The binder, a nanobody, covers the end of a helix and several neighbouring loops on a bacterial Uma2 family endonuclease. This surface mixes arginines, exposed backbone and nonpolar side chains.

Target sequence: MRLEARGGEATIEDLYREPGKAELVNGRIVRMPSASGLHGYAGLQIAASLTAYARRAGVGHALGDNVGFIVNLPHRKSFCPDAAYHLGPLTMEFAEGAPVFAVEVRSKSDYGPVAERRMAAKRADYFAAGTQVVWDVDLLGADVVRVHRASDPDRPRVDRRGERAEAEPALPGWSIPVDELFP

Starting binder: QVQLVESGGGLVQAGGSLRLSCAASGSDFSLNGMGWYRQAPGKQRELVAAINNFGIIDYADSVKGRFTISRGNAKNTVYLQMNSLSVEDTAVYYCAAFVLEYNYGKGIYTIKAYWGQGTQVTVSS

Predicted complex (target, then binder):
């Protein structure tokens, strides 16, 4: 899924004008489809848990779906994760800088070797921009949460139903039962 | 750098009470939240209660109505009043403090948590 550029490279101003969920990648606006109900539910449950964490930590903010994060990588200028934790101030602009923790929930098209490489490349972009932990959330499989850390990005911790997932070292002391991602 | 010292643990009969204290030293005005976590043998560490610099409090469901967290006036100290204790409350209780820290290697802010050594609470039936 992508939006082809016209008349040169797309800008952040173009991203602001985009009516749906999108990211600015390789000079192009890349649109994202609407989330399924289960996808949206899981994202909301994670963001709610992050909100409770923000209250007790006294720093940072939990953010839900469809928030733009502006970054300055050569080939990627924004992210739009399914949930996030950000330590910068919030204004009526897109968030500046990468979130310290980002959540990516798989859609049905996110399986197979091509999809795995694409998702790994996106995680590498997150880490290059300063994100410490990225979750790869798979609601259809047994390995529900893959916790990828900037320090060892290709060796994720896997958490399943009946277990708790965490975001160390990004969010010290935070965890959520994997079962809470499901109705 | 922050150092945390817990006190007030011990052995108590079911139905009894204990009061835990935690004092933070070495902190300046960057200390943003403090709280209590516990870990029973073979279990993961879990939240008990936390309070931030604005007085916002968060309790685990398992302790609501029985435990009360409070903050010392003008001091980096928190207390945990633990009432109606049961055997399931037996654990090592850790004080934690949260600080916003700039990571010069990554050029970003991060959250740093400091943990105390822990104090044992044992509830006998």
């Amino acid at each position: 899924m992508r939006l082809e550029a016209r008349g040169g490279e797309a800008t952040i101003e173009d991203l602001y004008r985009e009516p749906g969920k999108a990211e600015l990648v390789n000079g192009r606006i890349v649109r994202m489809p609407s989330a399924s109900g289960l996808h949206g539910y899981a994202g909301l449950q994670i963001a709610a848990s992050l909100t409770a964490y923000a209250r007790r930590a006294g720093v940072g903010h939990a953010l839900g779906d469809n928030v733009g994060f502006i970054v300055n990588l050569p080939h990627r200028k924004s992210f739009c994760p399914d949930a996030a934790y950000h330590l910068g101030p919030l204004t009526m602009e897109f968030a500046e800088g990468a979130p310290v923790f980002a959540v990516e929930v798989r859609s049905k098209s996110d399986y197979g070797p091509v999809a795995e490489r694409r998702m790994a490349a996106k995680r590498a972009d997150y880490f290059a921009a300063g994100t410490q932990v990225v979750w790869d959330v798979d609601l259809l499989g047994a390995d529900v949460v893959r916790v990828h850390r900037a320090s060892d990005p290709d060796r994720p911790r896997v958490d399943r139903r009946g277990e708790r997932a965490e975001a160390e070292p990004a969010l010290p002391g935070w965890s959520i039962p994997v079962d809470e991602l499901f109705p | 750098q922050v150092q945390l010292v817990e006190s007030g643990g011990g052995l108590v009969q079911a139905g009894g009470s204990l009061r835990l204290s935690c004092a933070a030293s070495g902190s300046d005005f960057s200390l943003n939240g403090m709280g209590w976590y516990r870990q029973a043998p073979g279990k993961q560490r879990e939240l008990v209660a936390a309070i931030n610099n604005f007085g916002i409090i968060d309790y685990a469901d398992s302790v609501k109505g029985r435990f009360t967290i409070s903050r010392g006036n003008a001091k980096n100290t928190v207390y945990l009043q633990m009432n109606s204790l049961s055997v399931e409350d037996t654990a090592v209780y850790y004080c934690a403090a949260f600080v916003l820290e700039y990571n010069y290697g990554k050029g970003i802010y991060t959250i740093k948590a400091y943990w105390g050594q822990g104090t044992q609470v044992t509830v006998s039936s």

All structures here are computer models, and every effect on binding is predicted from them, not measured. Numbering runs sequentially along each chain, without an antibody scheme. Residues belong to the binder unless marked as the target's.

At the start, the binding loop CDR1 lies against target G58 and V59. CDR2 meets target R55 and R56, while CDR3 reaches target A57, V59, L87, G130 and P172.

## Mutant 1

Problem: What follows from F to R at position 54 in CDR2 and T to E at position 110 in CDR3?

Solution: The pair is a predicted gain and becomes the running best. Position 54 has no stable contact before or after, and position 110 still only grazes target L87 and Q132. L100 picks up target V59 as Y109 loosens from target L87. These shifts do not clearly explain the gain.

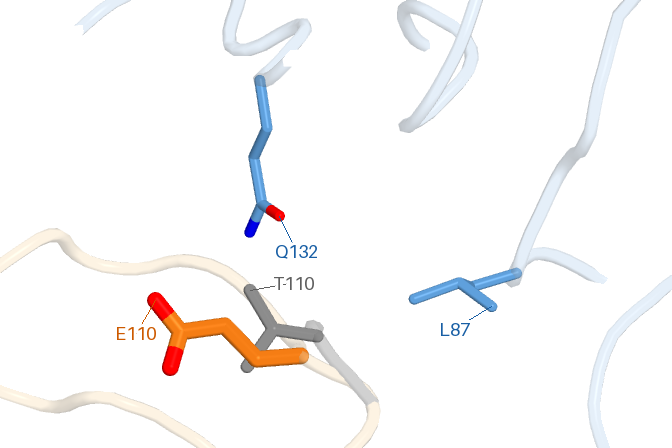
T to E at position 110, with the old side chain gray, the new one orange, and target L87 and Q132 blue. Only one of the repeated predictions is pictured each time, with dashes for its possible hydrogen bonds; the text goes by what most predictions agree on, which may be fewer bonds.

## Mutant 2

Problem: How do G to I at position 33, Y to I at position 109 and I to D at position 111 fare?

Solution: They are predicted to be very harmful, and no reliable pose emerges. In the running best, G33 shares a backbone hydrogen bond with target A57, Y109 is peripheral, and I111 nestles against target V59, Y85, L87 and P172. Burying a charge there is a plausible cause, though no swap is isolated.

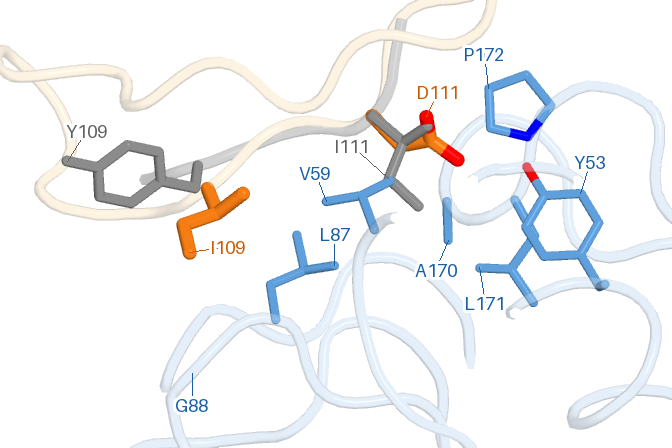
I to D at position 111 and Y to I at position 109, overlaid on the earlier pose near target V59, L87 and P172.

## Mutant 3

Problem: What about G to Y at position 33, N to E at position 52 and L to M at position 100?

Solution: The predicted loss is large, and the binder cannot be placed confidently. Glutamate cannot donate a hydrogen bond as N52 may to the backbone of target R55, and tyrosine could crowd target A57. Methionine's effect beside target V59 and L87 is unknown.

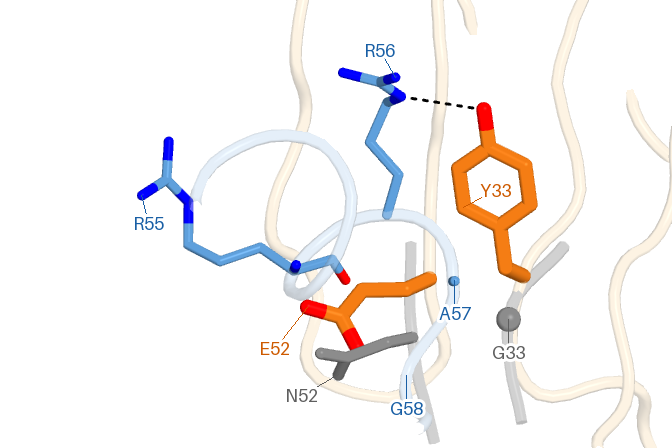
G to Y at position 33 and N to E at position 52, near target R55 through G58.

## Mutant 4

Problem: What comes of Y to I at position 109 with I to K at position 111?

Solution: This mutant is far less likely to bind, by the model, and its pose is uncertain. Since Y109 only brushes the target, the likelier cause is lysine's charge facing nonpolar target V59, L87 and P172.

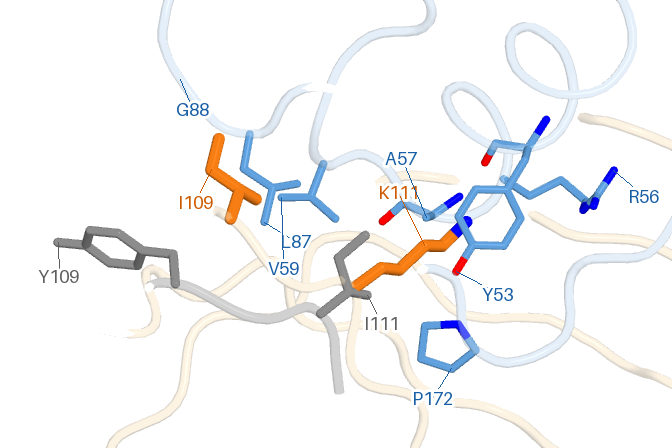
Y to I at position 109 and I to K at position 111, overlaid on the earlier pose near target V59, L87 and P172.

## Mutant 5

Problem: How does CDR3 take F to L at position 98, I to R at position 108 and A to G at position 113?

Solution: The set is predicted to be helpful and is carried forward. L98 keeps target Y53 and A57 and adds target P172, from which G113 draws back. R108 settles against target G130, W115 gains target G173, and N32 loses target G58. Smaller side chains may seat the loop better, but no single swap earns the credit.

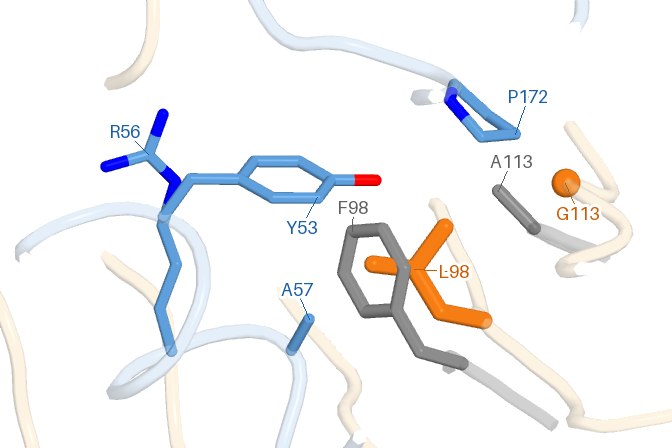
F to L at position 98 and A to G at position 113, near target Y53, A57 and P172.

## Mutant 6

Problem: What do N to L at position 32, N to Y at position 52 and G to Y at position 113 do?

Solution: They bring a large predicted loss. L32 keeps target V59 and Y113 meets target P172 and G173, but Y52 trades the hydrogen bond to target R55 for contact with target R56. Q44 loses target R164, and L47 and A50 lose target R56, suggesting that added bulk displaces the binder.

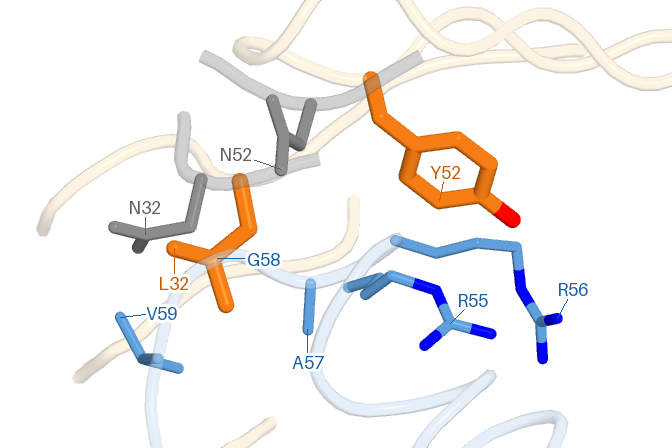
N to Y at position 52 and N to L at position 32, near target R55 through V59.

## Mutant 7

Problem: What happens with N to V at position 52, L to V at position 98 and L to W at position 100?

Solution: Binding becomes much less likely, by the model, with no dependable pose. V52 lacks asparagine's hydrogen-bonding amide, V98 may fall short of target Y53, and W100 may crowd target L87. Any of these could contribute.

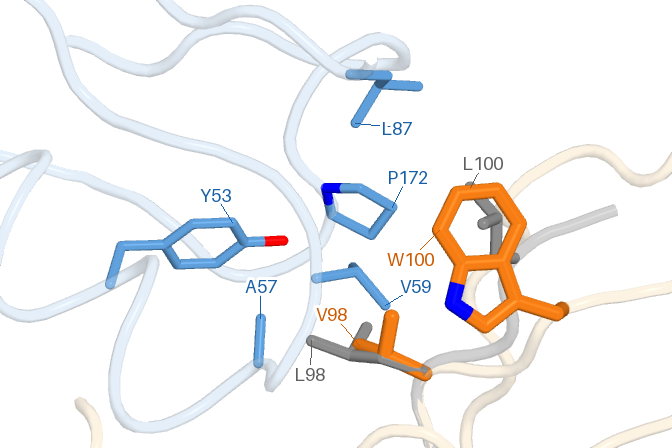
L to W at position 100 and L to V at position 98, overlaid on the earlier pose near target Y53 and L87.

## Mutant 8

Problem: How do N to R at position 53 and Y to E at position 109 compare with the running best?

Solution: They are predicted to be harmless, but are not kept. Position 53 loses a faint touch on target G58, and position 109 still skims target L87 and V100. Charges here probably remain in water.

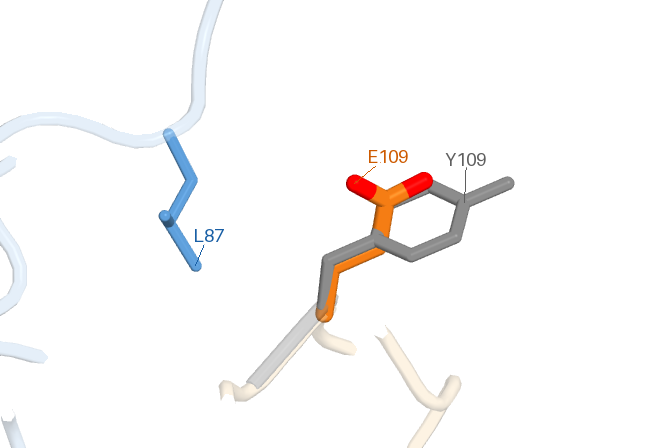
Y to E at position 109, beside target L87.

## Mutant 9

Problem: What results from Y to W at position 102 and I to L at position 111?

Solution: Little change is predicted, so the running best stands. Neither ring at position 102 holds a contact. L111 stays nonpolar, keeping target V59 and P172 while exchanging target L87 for target Y53.

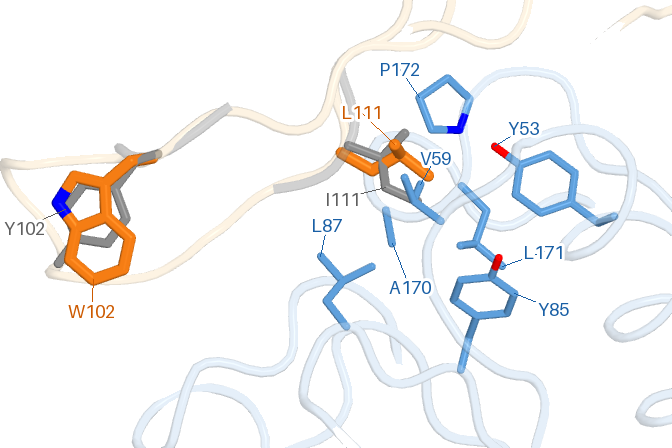
I to L at position 111 and Y to W at position 102, with target Y53, V59 and P172.

## Mutant 10

Problem: What about N to S at position 53, E to V at position 110 and I to L at position 111?

Solution: The trio is predicted to be harmless and is not adopted. S53 leaves target G58, and V110 touches target Q132 more lightly than glutamate does. L111 retains target V59, L87 and P172, which presumably matter more.

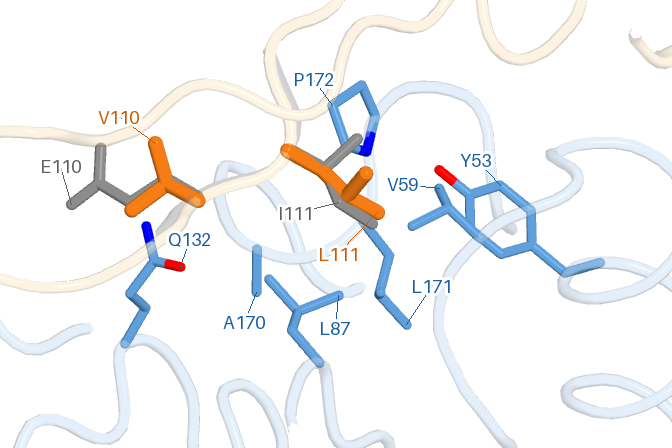
I to L at position 111 and E to V at position 110, near target V59, L87 and Q132.

## Mutant 11

Problem: What does G to S at position 33 in CDR1 do alone?

Solution: It gives a predicted gain and joins the running best. Glycine now only grazes target R56 and A57, whereas serine rests against target A57, apparently filling a small gap at the helix end.

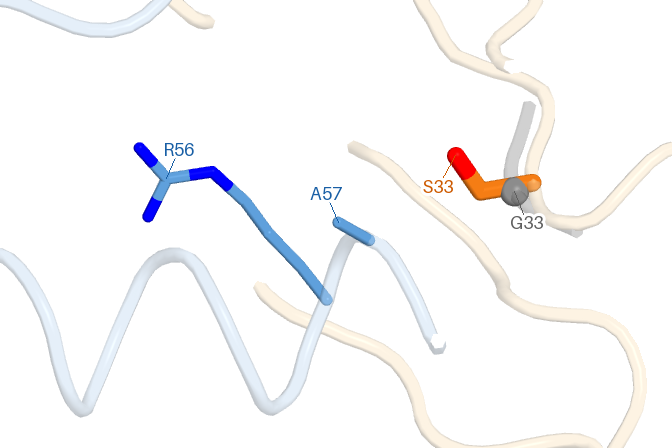
G to S at position 33, beside target R56 and A57.

## Mutant 12

Problem: How do N to V at position 52 and R to H at position 108 fare?

Solution: The pair is predicted to be very harmful. H108 keeps target G130, but V52 shifts to target R56, giving up target G58 and the hydrogen bond to target R55. That loss seems to outweigh a new hydrogen bond from S33 to target R56 and contact between L100 and target L87.

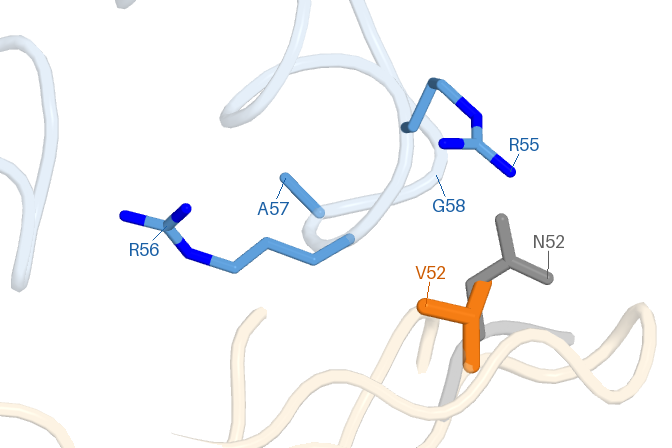
N to V at position 52, near target R55 through G58.

## Mutant 13

Problem: What follows from I to T at position 56, E to N at position 110 and I to R at position 111?

Solution: A large predicted loss follows, without a trustworthy pose. Arginine again puts charge where I111 meets a nonpolar patch. Disturbing I56 on target R55 or E110 on target Q132 may add to the cost.

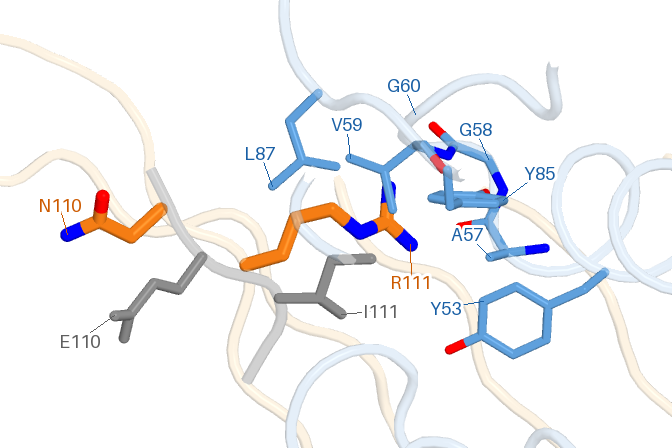
I to R at position 111 and E to N at position 110, overlaid on the earlier pose near target V59 and L87.

## Mutant 14

Problem: What is the effect of S to H at position 33?

Solution: The mutant is far less likely to bind, by the model. Histidine keeps target A57 and adds packing and a hydrogen bond with target R56, while E110 loses target Q132. The contacts hardly explain so large a drop, though the ring may strain a tight space.

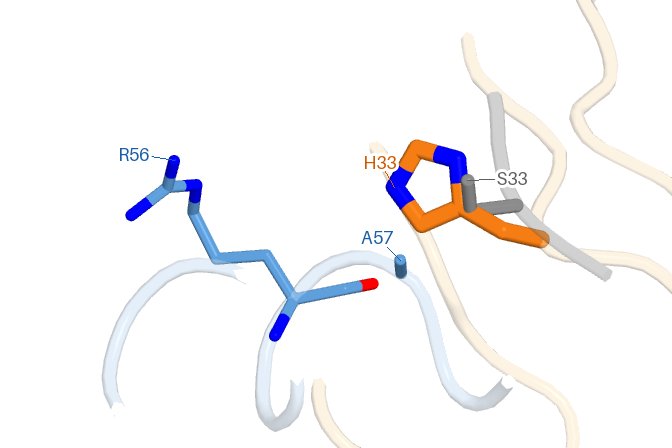
S to H at position 33, beside target R56 and A57.

## Mutant 15

Problem: What does I to L at position 111 do by itself?

Solution: It is predicted to be harmless, and isoleucine stays. Both isomers cover target V59, L87 and P172, so nonpolar bulk seems to matter more than branching.

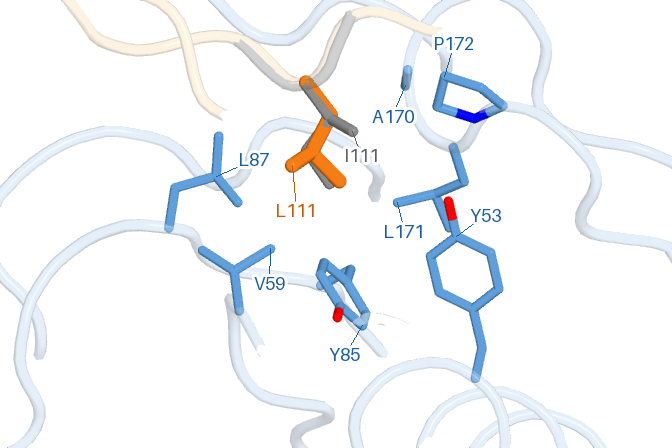
I to L at position 111, near target V59, L87 and P172.

## Mutant 16

Problem: What comes of F to S at position 29, E to V at position 110 and K to P at position 112?

Solution: The result is a predicted loss that the contacts leave unexplained. Position 29 stays clear of the target, and position 112 still brushes target P172. V110 loosens from target Q132, as is tolerated in mutant 10, so the other swaps may disturb loop shape.

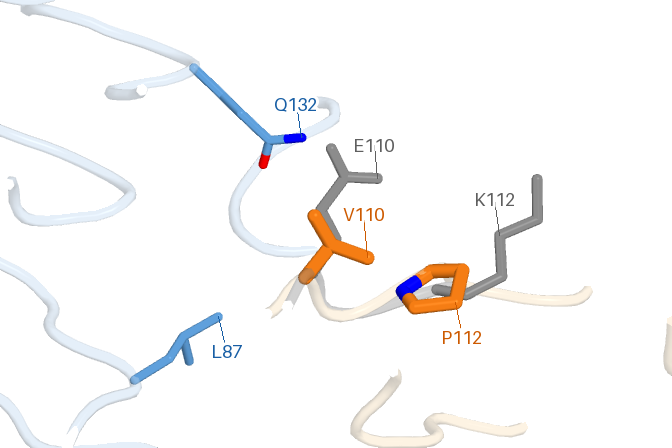
E to V at position 110 and K to P at position 112, with target L87 and Q132.

## Mutant 17

Problem: How do V to K at position 99, E to V at position 110 and I to L at position 111 fare?

Solution: Neither gain nor loss is predicted, and the running best stands. Position 99 still makes no lasting contact, V110 eases off target Q132, and L111 lies against target Y53 and P172. A new hydrogen bond from Y37 to the backbone of target G173 may compensate.

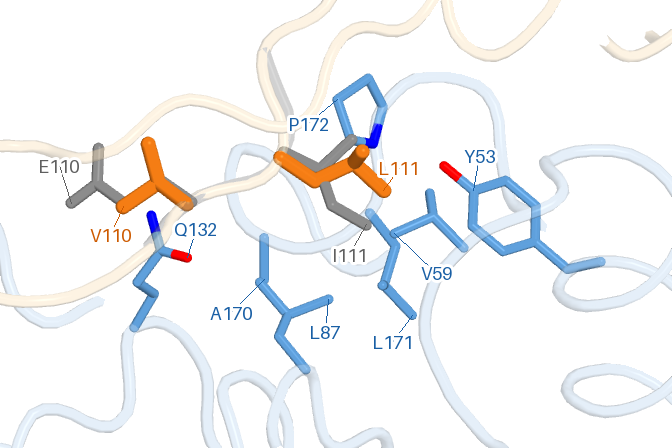
I to L at position 111 and E to V at position 110, near target Y53, Q132 and P172.

## What this target wants

The best design combines mutants 1, 5 and 11, carrying S33, R54, L98, R108, E110 and G113. By the model, it is far more likely to bind than the start.

Final binder: QVQLVESGGGLVQAGGSLRLSCAASGSDFSLNSMGWYRQAPGKQRELVAAINNRGIIDYADSVKGRFTISRGNAKNTVYLQMNSLSVEDTAVYYCAALVLEYNYGKGRYEIKGYWGQGTQVTVSS

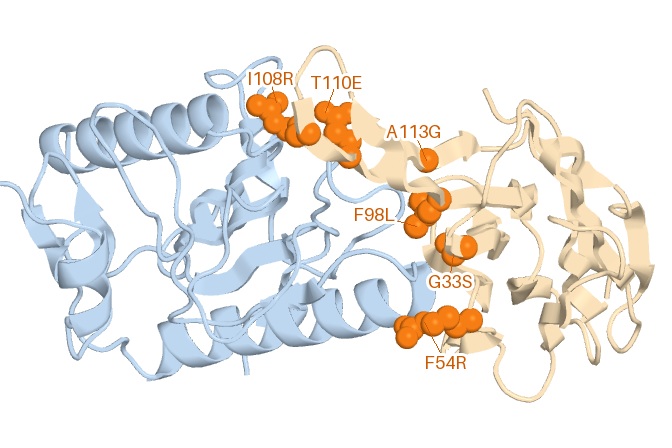
The final complex, with the target pale blue, the binder pale orange and the changed side chains as orange spheres.

The predictions favor a nonpolar CDR3 over target Y53, A57, V59, L87 and P172, with leucines at positions 98 and 100 and isoleucine or leucine at 111. At the helix end, they favor a small serine at 33 and an asparagine at 52 that hydrogen-bonds to the backbone of target R55. The modelled interface also includes a salt bridge from D58 to target R56 and framework contacts from Y37, Q44, L47 and W115, none of them tested by a swap.

Peripheral positions 53, 102 and 109 appear tolerant. The predictions argue against bulk at 33, charge at 111 and replacing N52, although the last two are seen only alongside other swaps.